# Side-chain swaps in a minibinder against an Agaricomycetes epoxide hydrolase

The binder covered a surface of an Agaricomycetes epoxide hydrolase made up of a helix, neighbouring hydrophobic strands and loops near both ends of the chain. All structures and binding outcomes described here came from computation rather than experiment.

Target sequence: MADQKYQAVIFDIGGVVMRSPFIAIAAYEQEQGLPENYINCSIVERGSQGSWQTLERGEIELLPFYESFGRDLSDTVNGNKWYEAYCERKGLECPRLPEALDVNGRELFGAMMREAGKYDPHFREAIVRIRAAKKHKVIALTNNFSKINVPQSELEFLGWSDGATPSHLRELFDDFCDSSALGMRKPEAEFYLLACARNQIKPSEAIFLDDIGINLKAAKKLGMDTIREWVMWNNR

Starting minibinder, 84 residues: MSNVSGWSEDTQEEFRKYARIFERVKPFLDRDDLDDDEREALRSAIESFSYLENTDDPAERDVAVLLILKYGGALLHLEEKLGQ

The two are predicted to dock like this:
């Protein structure tokens, strides 16, 4: 114990242990001839009142979400404004932007969830090895949809077996901290602190793995070491 | 490399890929055209490889390998930006 650098390894799920749902967004952007990160920027910049964020908090049911998500992402008036501001912040020349979009919210969300249902085989292997050695706590800290009530017919469409966070995923971890189950989400400090307290570790004893910049920044402020997944990084 | 000999063949190949890229990009830590996040990522990759080199505990080595695999995306990005 005295020679261990970390007492715990804390994982985000999407974009770390499982593939990122934003891979499907990037594919969609390419297929539609949209600028890179156009749809992702629209999701993020809409903020706490956006359909995506509303679903993460469990404040909207799945079927109404499909319609409002499509409507949100089809809003090129705001989407173009946000993307122009993004380009300015990044020092990028803003490309030609769409005049109109007709995004199918159900199809895009379905593609995102099916992509997110695939393990990263190297990270899964790493978790199994680290857990078996019993020298580090292996903790999940995820913004996720476990409390979303889903019609049976939609489970197959989403690529879900028994929900967004199936038992075979949860079983990989000593503790599985799900935002919808605990009523807290990243980047809220109390979510990280709860995960640490439940596992009898200090933030300074943990390394935190996530693919979202604001989540990493929040962990750093609490004293965790952090690692960012670069492929999905958008400099938030 | 002996650091990953107990891992699956697919993971060993992935690790070796990232190790080769790391050796190519690590000299560029001080390049003026890296932004703050890119420089931090490269610095963190340097620290992760150093961690792997300096630990004898098999469990700590497995943690170090995990960290390096996580930086794979950053290494791919840096290779593309810095000229190959």

The binder's opening loop and helix 1 lay against the target helix bearing His122, Glu125 and Arg129. Binder helix 3 crossed the hydrophobic patch, and helix 2 reached target Trp230. Each mutant was compared with its parent, the best design up to that point.

## 1. Thr11Gln

Thr11Gln greatly diminished predicted binding. In binder helix 1, Thr11 had hydrogen-bonded to target His122 and Glu125 while resting against the histidine. The mutant could not be placed reliably, perhaps because glutamine carries its polar group too far out to replace the threonine hydroxyl.

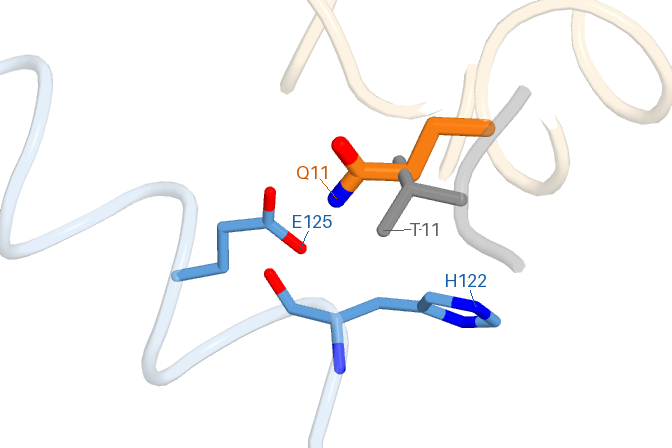
Thr11Gln beside target His122 and Glu125, with the old side chain in gray, the new one in orange and target residues in blue. Each close-up shows one of several predicted models, with close polar atoms joined by dashes; some don't hold up in repeat predictions, and the text doesn't count them.

## 2. Gly73Trp

Gly73Trp registered as roughly neutral for predicted affinity. Gly73, in binder helix 3, had only grazed target Trp230, whereas the tryptophan lay against target Trp233 and Asn234. This added contact near the chain end brought no evident benefit, and glycine was retained.

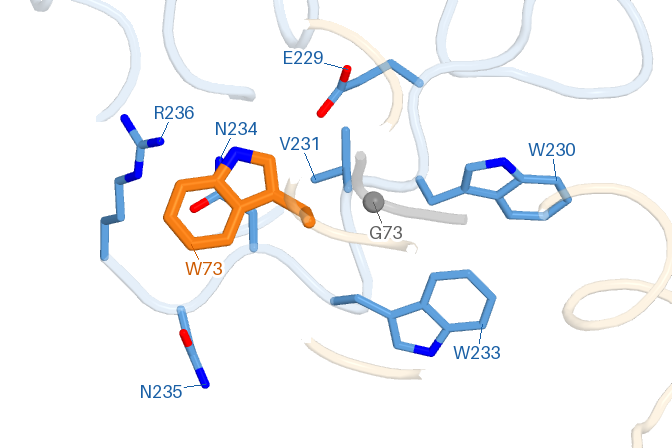
Gly73Trp with the target segment from Glu229 to Arg236.

## 3. Asp62Ser

The computed outcome of Asp62Ser was strongly negative for binding. Asp62, in binder helix 3, had leaned on target Arg129 and formed a salt bridge with it. Serine, short and uncharged, merely brushed target Arg129 and Ile130, which suggested that the charge pairing mattered.

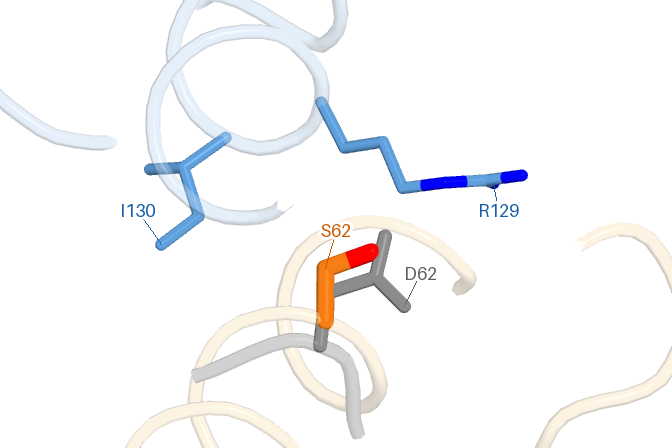
Asp62Ser near target Arg129 and Ile130.

## 4. Asp62Asn

Against the parent, Asp62Asn lost on predicted affinity. The salt bridge to target Arg129 became a hydrogen bond, and binder Leu67 gained contact with target Leu209. Asparagine nearly matches aspartate in shape, so the missing negative charge was the likeliest cause.

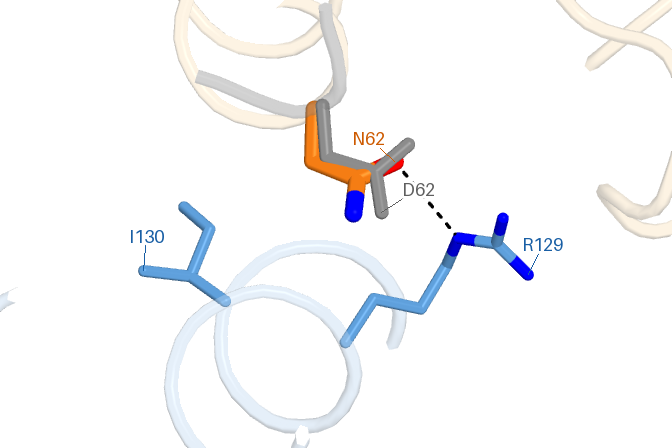
Asp62Asn alongside target Arg129 and Ile130.

## 5. Asp62Tyr

Asp62Tyr was predicted to disfavor complex formation strongly. The ring packed against target Arg129 and Ile130 but apparently could not compensate for the salt bridge. Binder Glu40 replaced Asp37 as the partner of target Arg228, while binder Tyr51 and Leu67 lost contact with target Lys5 and Ile207, respectively.

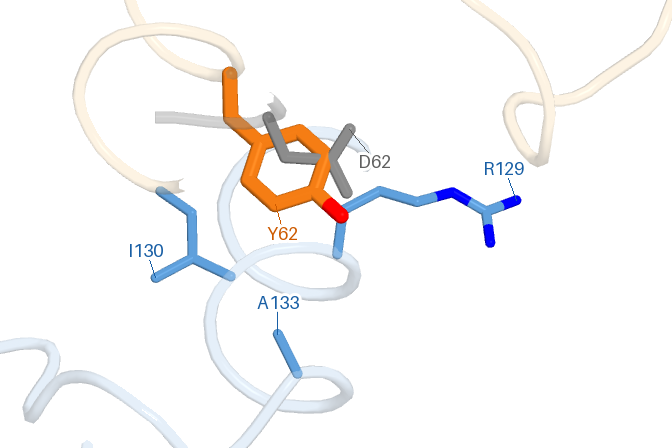
Asp62Tyr with target Arg129, Ile130 and Ala133.

## 6. Trp7His

With Trp7His in the binder, affinity was expected to fall sharply. Trp7, in the opening loop, had stretched across target Glu125, Ala126 and Arg129. No dependable binding arrangement emerged for the mutant, whose smaller, more polar ring probably could not cover the same stretch of helix.

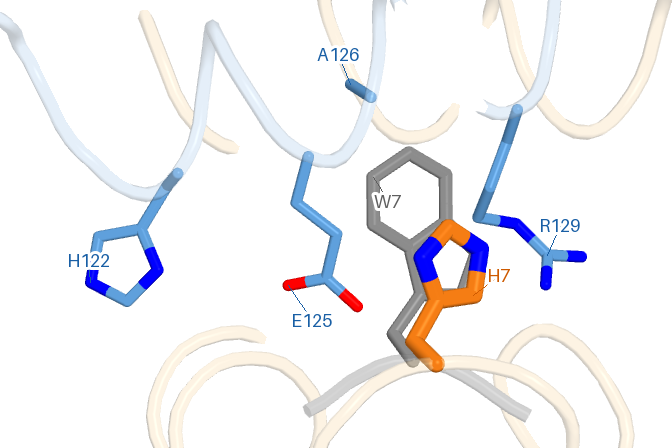
Trp7His with target His122, Glu125, Ala126 and Arg129.

## 7. Glu60Gln

Glu60Gln diminished modelled binding. Glu60, in binder helix 3, had contacted target Gln4 and hydrogen-bonded to target His136 and the Lys5 backbone. Glutamine instead rested on target Tyr6, and the binder shifted, losing salt bridges to target Lys135 and Arg228 while making new contacts around His136. Both carboxylate oxygens accept hydrogen bonds, so turning one into an amide donor may have upset the original network.

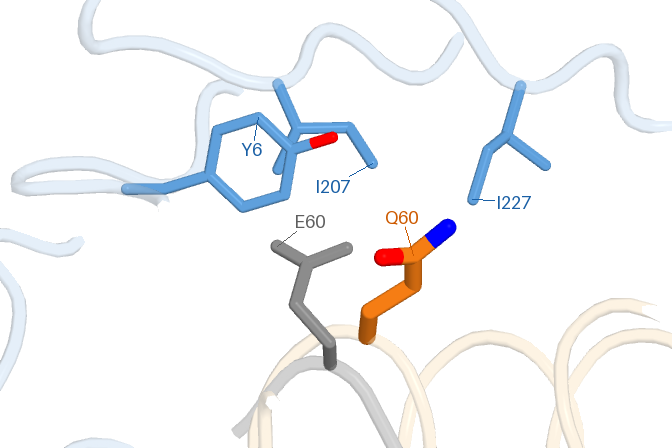
Glu60Gln near target Tyr6, Ile207 and Ile227, with the old binder overlaid on the new pose.

## 8. Glu14Pro

Glu14Pro registered as a loss in predicted affinity. Glu14, in binder helix 1, had packed against target His122, which proline scarcely reached. Proline also lacks a backbone amide hydrogen and may have disturbed the helix.

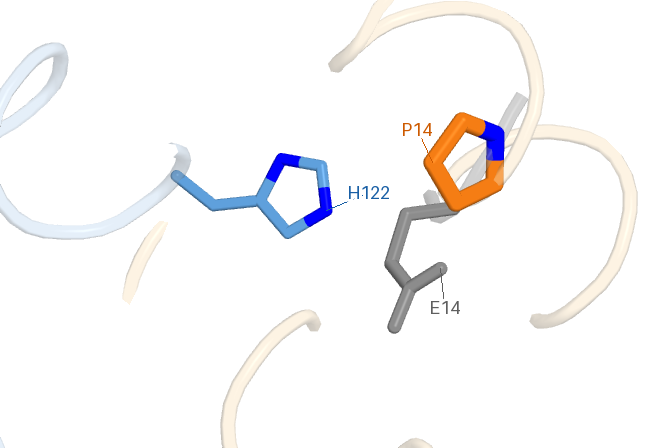
Glu14Pro next to target His122.

## 9. His77Ser

The computed outcome of His77Ser was essentially flat for binding. His77, in binder helix 3, had rested on target Trp230, whereas serine found no lasting partner. The binder shifted, gaining hydrogen bonds from its Asp57 to the target backbone at Lys5 and Tyr6 but losing the salt bridge to target Arg228. Such exchanges may have cancelled out, and histidine stayed.

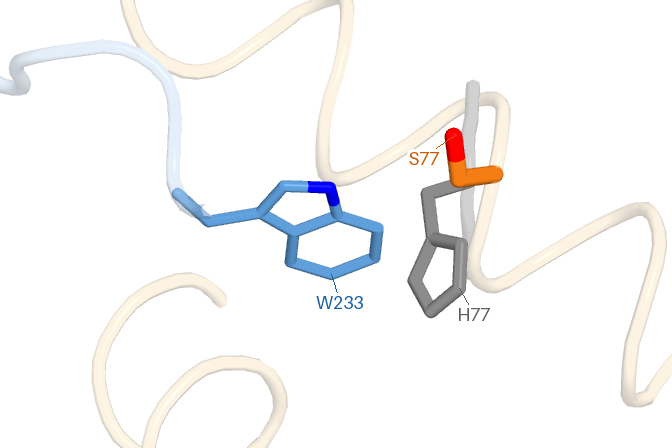
His77Ser near target Trp233, with the old binder overlaid on the new pose.

## 10. Asp62Ala

Asp62Ala lost to the parent on predicted affinity. Alanine gave up the salt bridge and only skimmed target Arg129 and Ile130. Binder Glu60 lost its hydrogen bond to target His136, while binder Glu14 gained one to target His122. The results here all pointed to a need for negative charge, although the contacts did not explain why alanine cost less than serine.

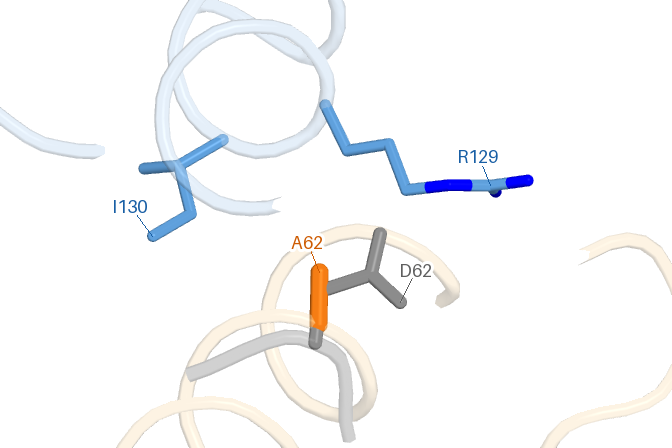
Asp62Ala facing target Arg129 and Ile130.

## 11. Gly6Tyr

Gly6Tyr was predicted to work heavily against complex formation. The backbone of Gly6, in the binder's opening loop, had hydrogen-bonded to target Arg129, but the mutant's placement was too uncertain to interpret. The loop may depend on glycine's small size or unusual backbone freedom.

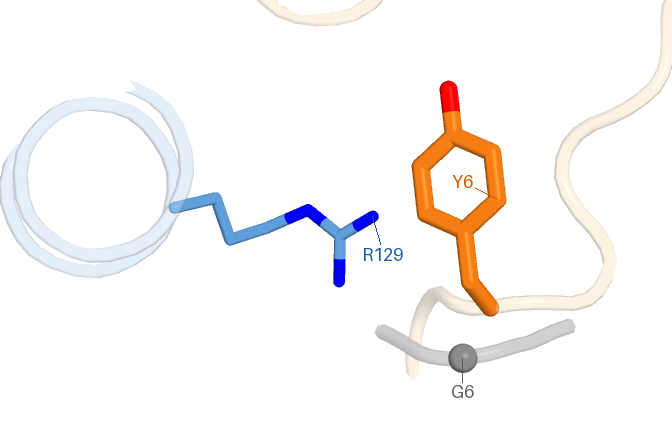
Gly6Tyr beside target Arg129.

## 12. Asp37Leu

With Asp37Leu in the binder, affinity was expected to rise. Asp37, in helix 2, had paired with target Arg228 and touched Trp230. Leucine packed against target Trp230, Trp233 and Arg236, plausibly because a nonpolar side chain suited this aromatic surface better.

The binder also shifted, so the gain may not have been purely local. Among other changes, binder Asp35 formed a salt bridge with target Arg236, binder Asp57 lost one with target Lys135, and binder Glu14 replaced Thr11 in hydrogen-bonding to target His122. This mutant became the parent.

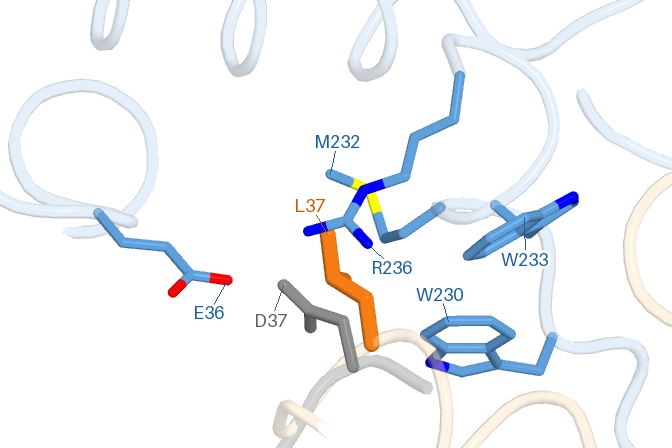
Asp37Leu near target Trp230, Met232, Trp233 and Arg236, with the old binder overlaid on the new pose.

## 13. Tyr51Trp

Tyr51Trp greatly weakened predicted binding. In the new parent, Tyr51 of binder helix 2 lay against target Ile227, and tryptophan reached target Ile207 as well. Despite further packing gains elsewhere, binder Asp57 lost its hydrogen bonds to the backbone of target Lys5 and Tyr6. The larger ring may have displaced these polar contacts.

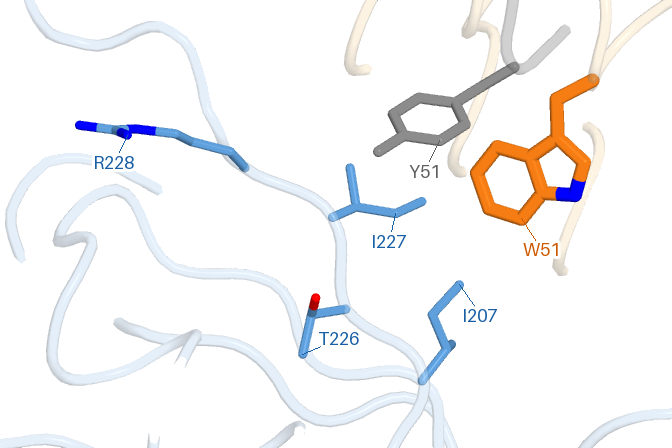
Tyr51Trp with target Ile207, Thr226, Ile227 and Arg228.

## 14. Asp57Glu

Asp57Glu registered as a large loss in predicted affinity. In the loop before binder helix 3, Asp57 had hydrogen-bonded to target His136 and the backbone of target Asp3, Lys5 and Tyr6. Glutamate made only glancing contact with target Lys135, and binder Tyr51, Pro58 and Ala59 also lost packing. Since the charge was unchanged, the extra methylene group probably spoiled a close fit.

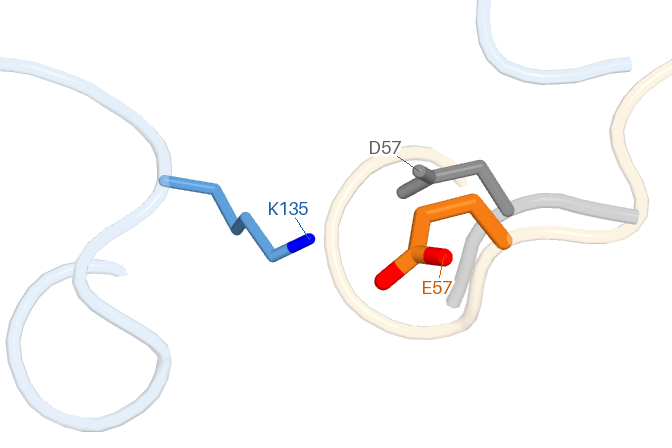
Asp57Glu near target Lys135, with the old binder overlaid on the new pose.

## 15. Tyr71Gln

The computed outcome of Tyr71Gln was positive for binding. Tyr71, in binder helix 3, had hydrogen-bonded to the backbone of target Trp230, whereas glutamine settled against target Ile227. The binder moved again: its Thr11 regained the hydrogen bond to target His122, its Tyr51 returned to target Lys5, and its Glu40 paired with target Lys220.

The slimmer side chain may have allowed a better overall seating, despite losses that included the salt bridge to target Arg236. The swap was carried forward with Asp37Leu.

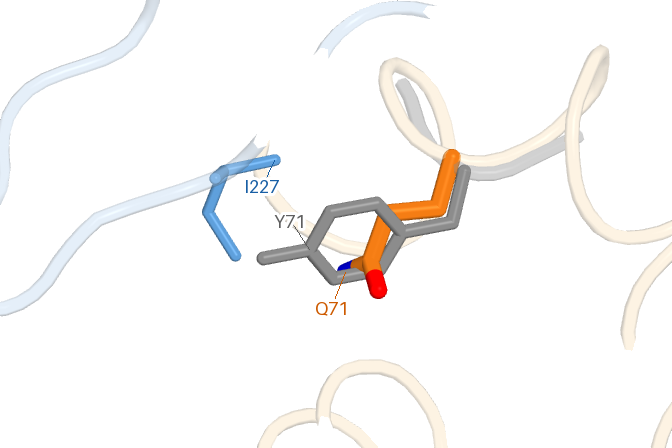
Tyr71Gln beside target Ile227, with the old binder overlaid on the new pose.

## 16. Lys70Ala

Against the parent, Lys70Ala won on predicted affinity. Lys70, in binder helix 3, had formed salt bridges with target Asp120 and Glu229, touched target Val16 and Leu209, and hydrogen-bonded to the Val16 backbone. Alanine simply rested on target Phe123, while binder Leu66 gained contact with Leu209. Confining a long, charged side chain beside this hydrophobic patch may have cost more than its polar bonds repaid. The swap joined the parent.

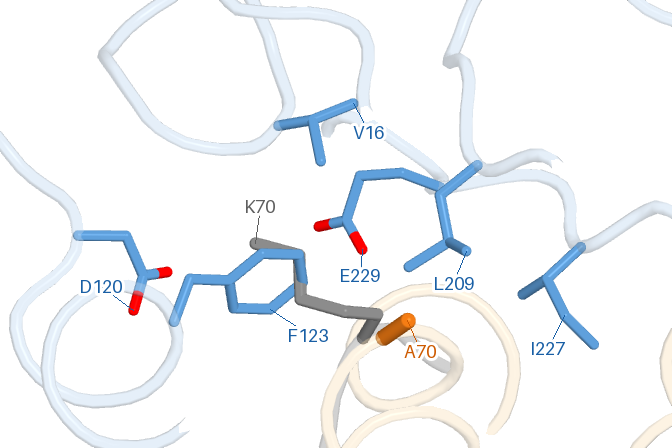
Lys70Ala among target Val16, Asp120, Phe123, Leu209, Ile227 and Glu229.

## 17. Leu67Ile

With Leu67Ile in the binder, affinity was expected to hold about steady. Leu67, in helix 3, had contacted target Ile207, Leu209 and Ile227, and isoleucine kept all but Leu209. Either aliphatic shape appeared adequate, and leucine was retained.

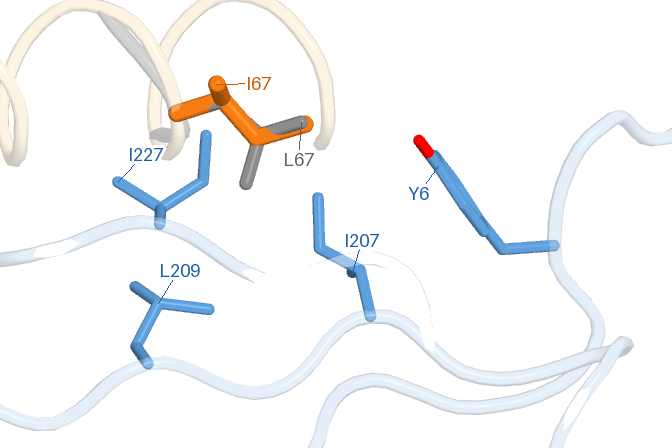
Leu67Ile with target Tyr6, Ile207, Leu209 and Ile227.

## The best design and the target's preferences

The best design combined Asp37Leu, Lys70Ala and Tyr71Gln. Its predicted binding was far better than that of the start, and its interface was modelled with confidence.

Final sequence: MSNVSGWSEDTQEEFRKYARIFERVKPFLDRDDLDDLEREALRSAIESFSYLENTDDPAERDVAVLLILAQGGALLHLEEKLGQ

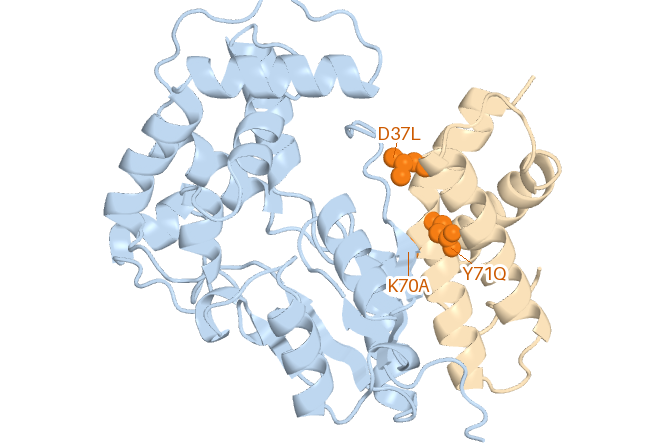
The final complex, with the target in pale blue, the binder in pale orange and side chains that differ from the start as orange spheres.

The predictions favored a nonpolar centre on binder helix 3, where Val63, Leu66, Leu67 and Ala70 covered the target patch around Phe123, Ile130, Ile207, Leu209 and Ile227. On the binder, alanine was preferred to lysine at position 70, glutamine to tyrosine at 71, and leucine to aspartate at 37, opposite target Trp230.

Around this centre, the models favored closely matched polar groups: binder Asp62 for target Arg129, binder Glu60 for target His136 and the Lys5 backbone, and binder Thr11 for target His122 and Glu125. They also preferred the short aspartate at binder position 57, and Gly6 and Trp7 in the loop lying on the target helix. The swaps tried at binder positions 67, 73 and 77 made little difference.

On these predictions, the binder changes to avoid were removing the charge at 60 or 62, enlarging the side chain at 6, 11, 51 or 57, shrinking the ring at 7, and placing proline at 14. Added contact alone did not ensure better predicted binding, which appeared to depend more on side chains whose size and polarity matched the surface they faced.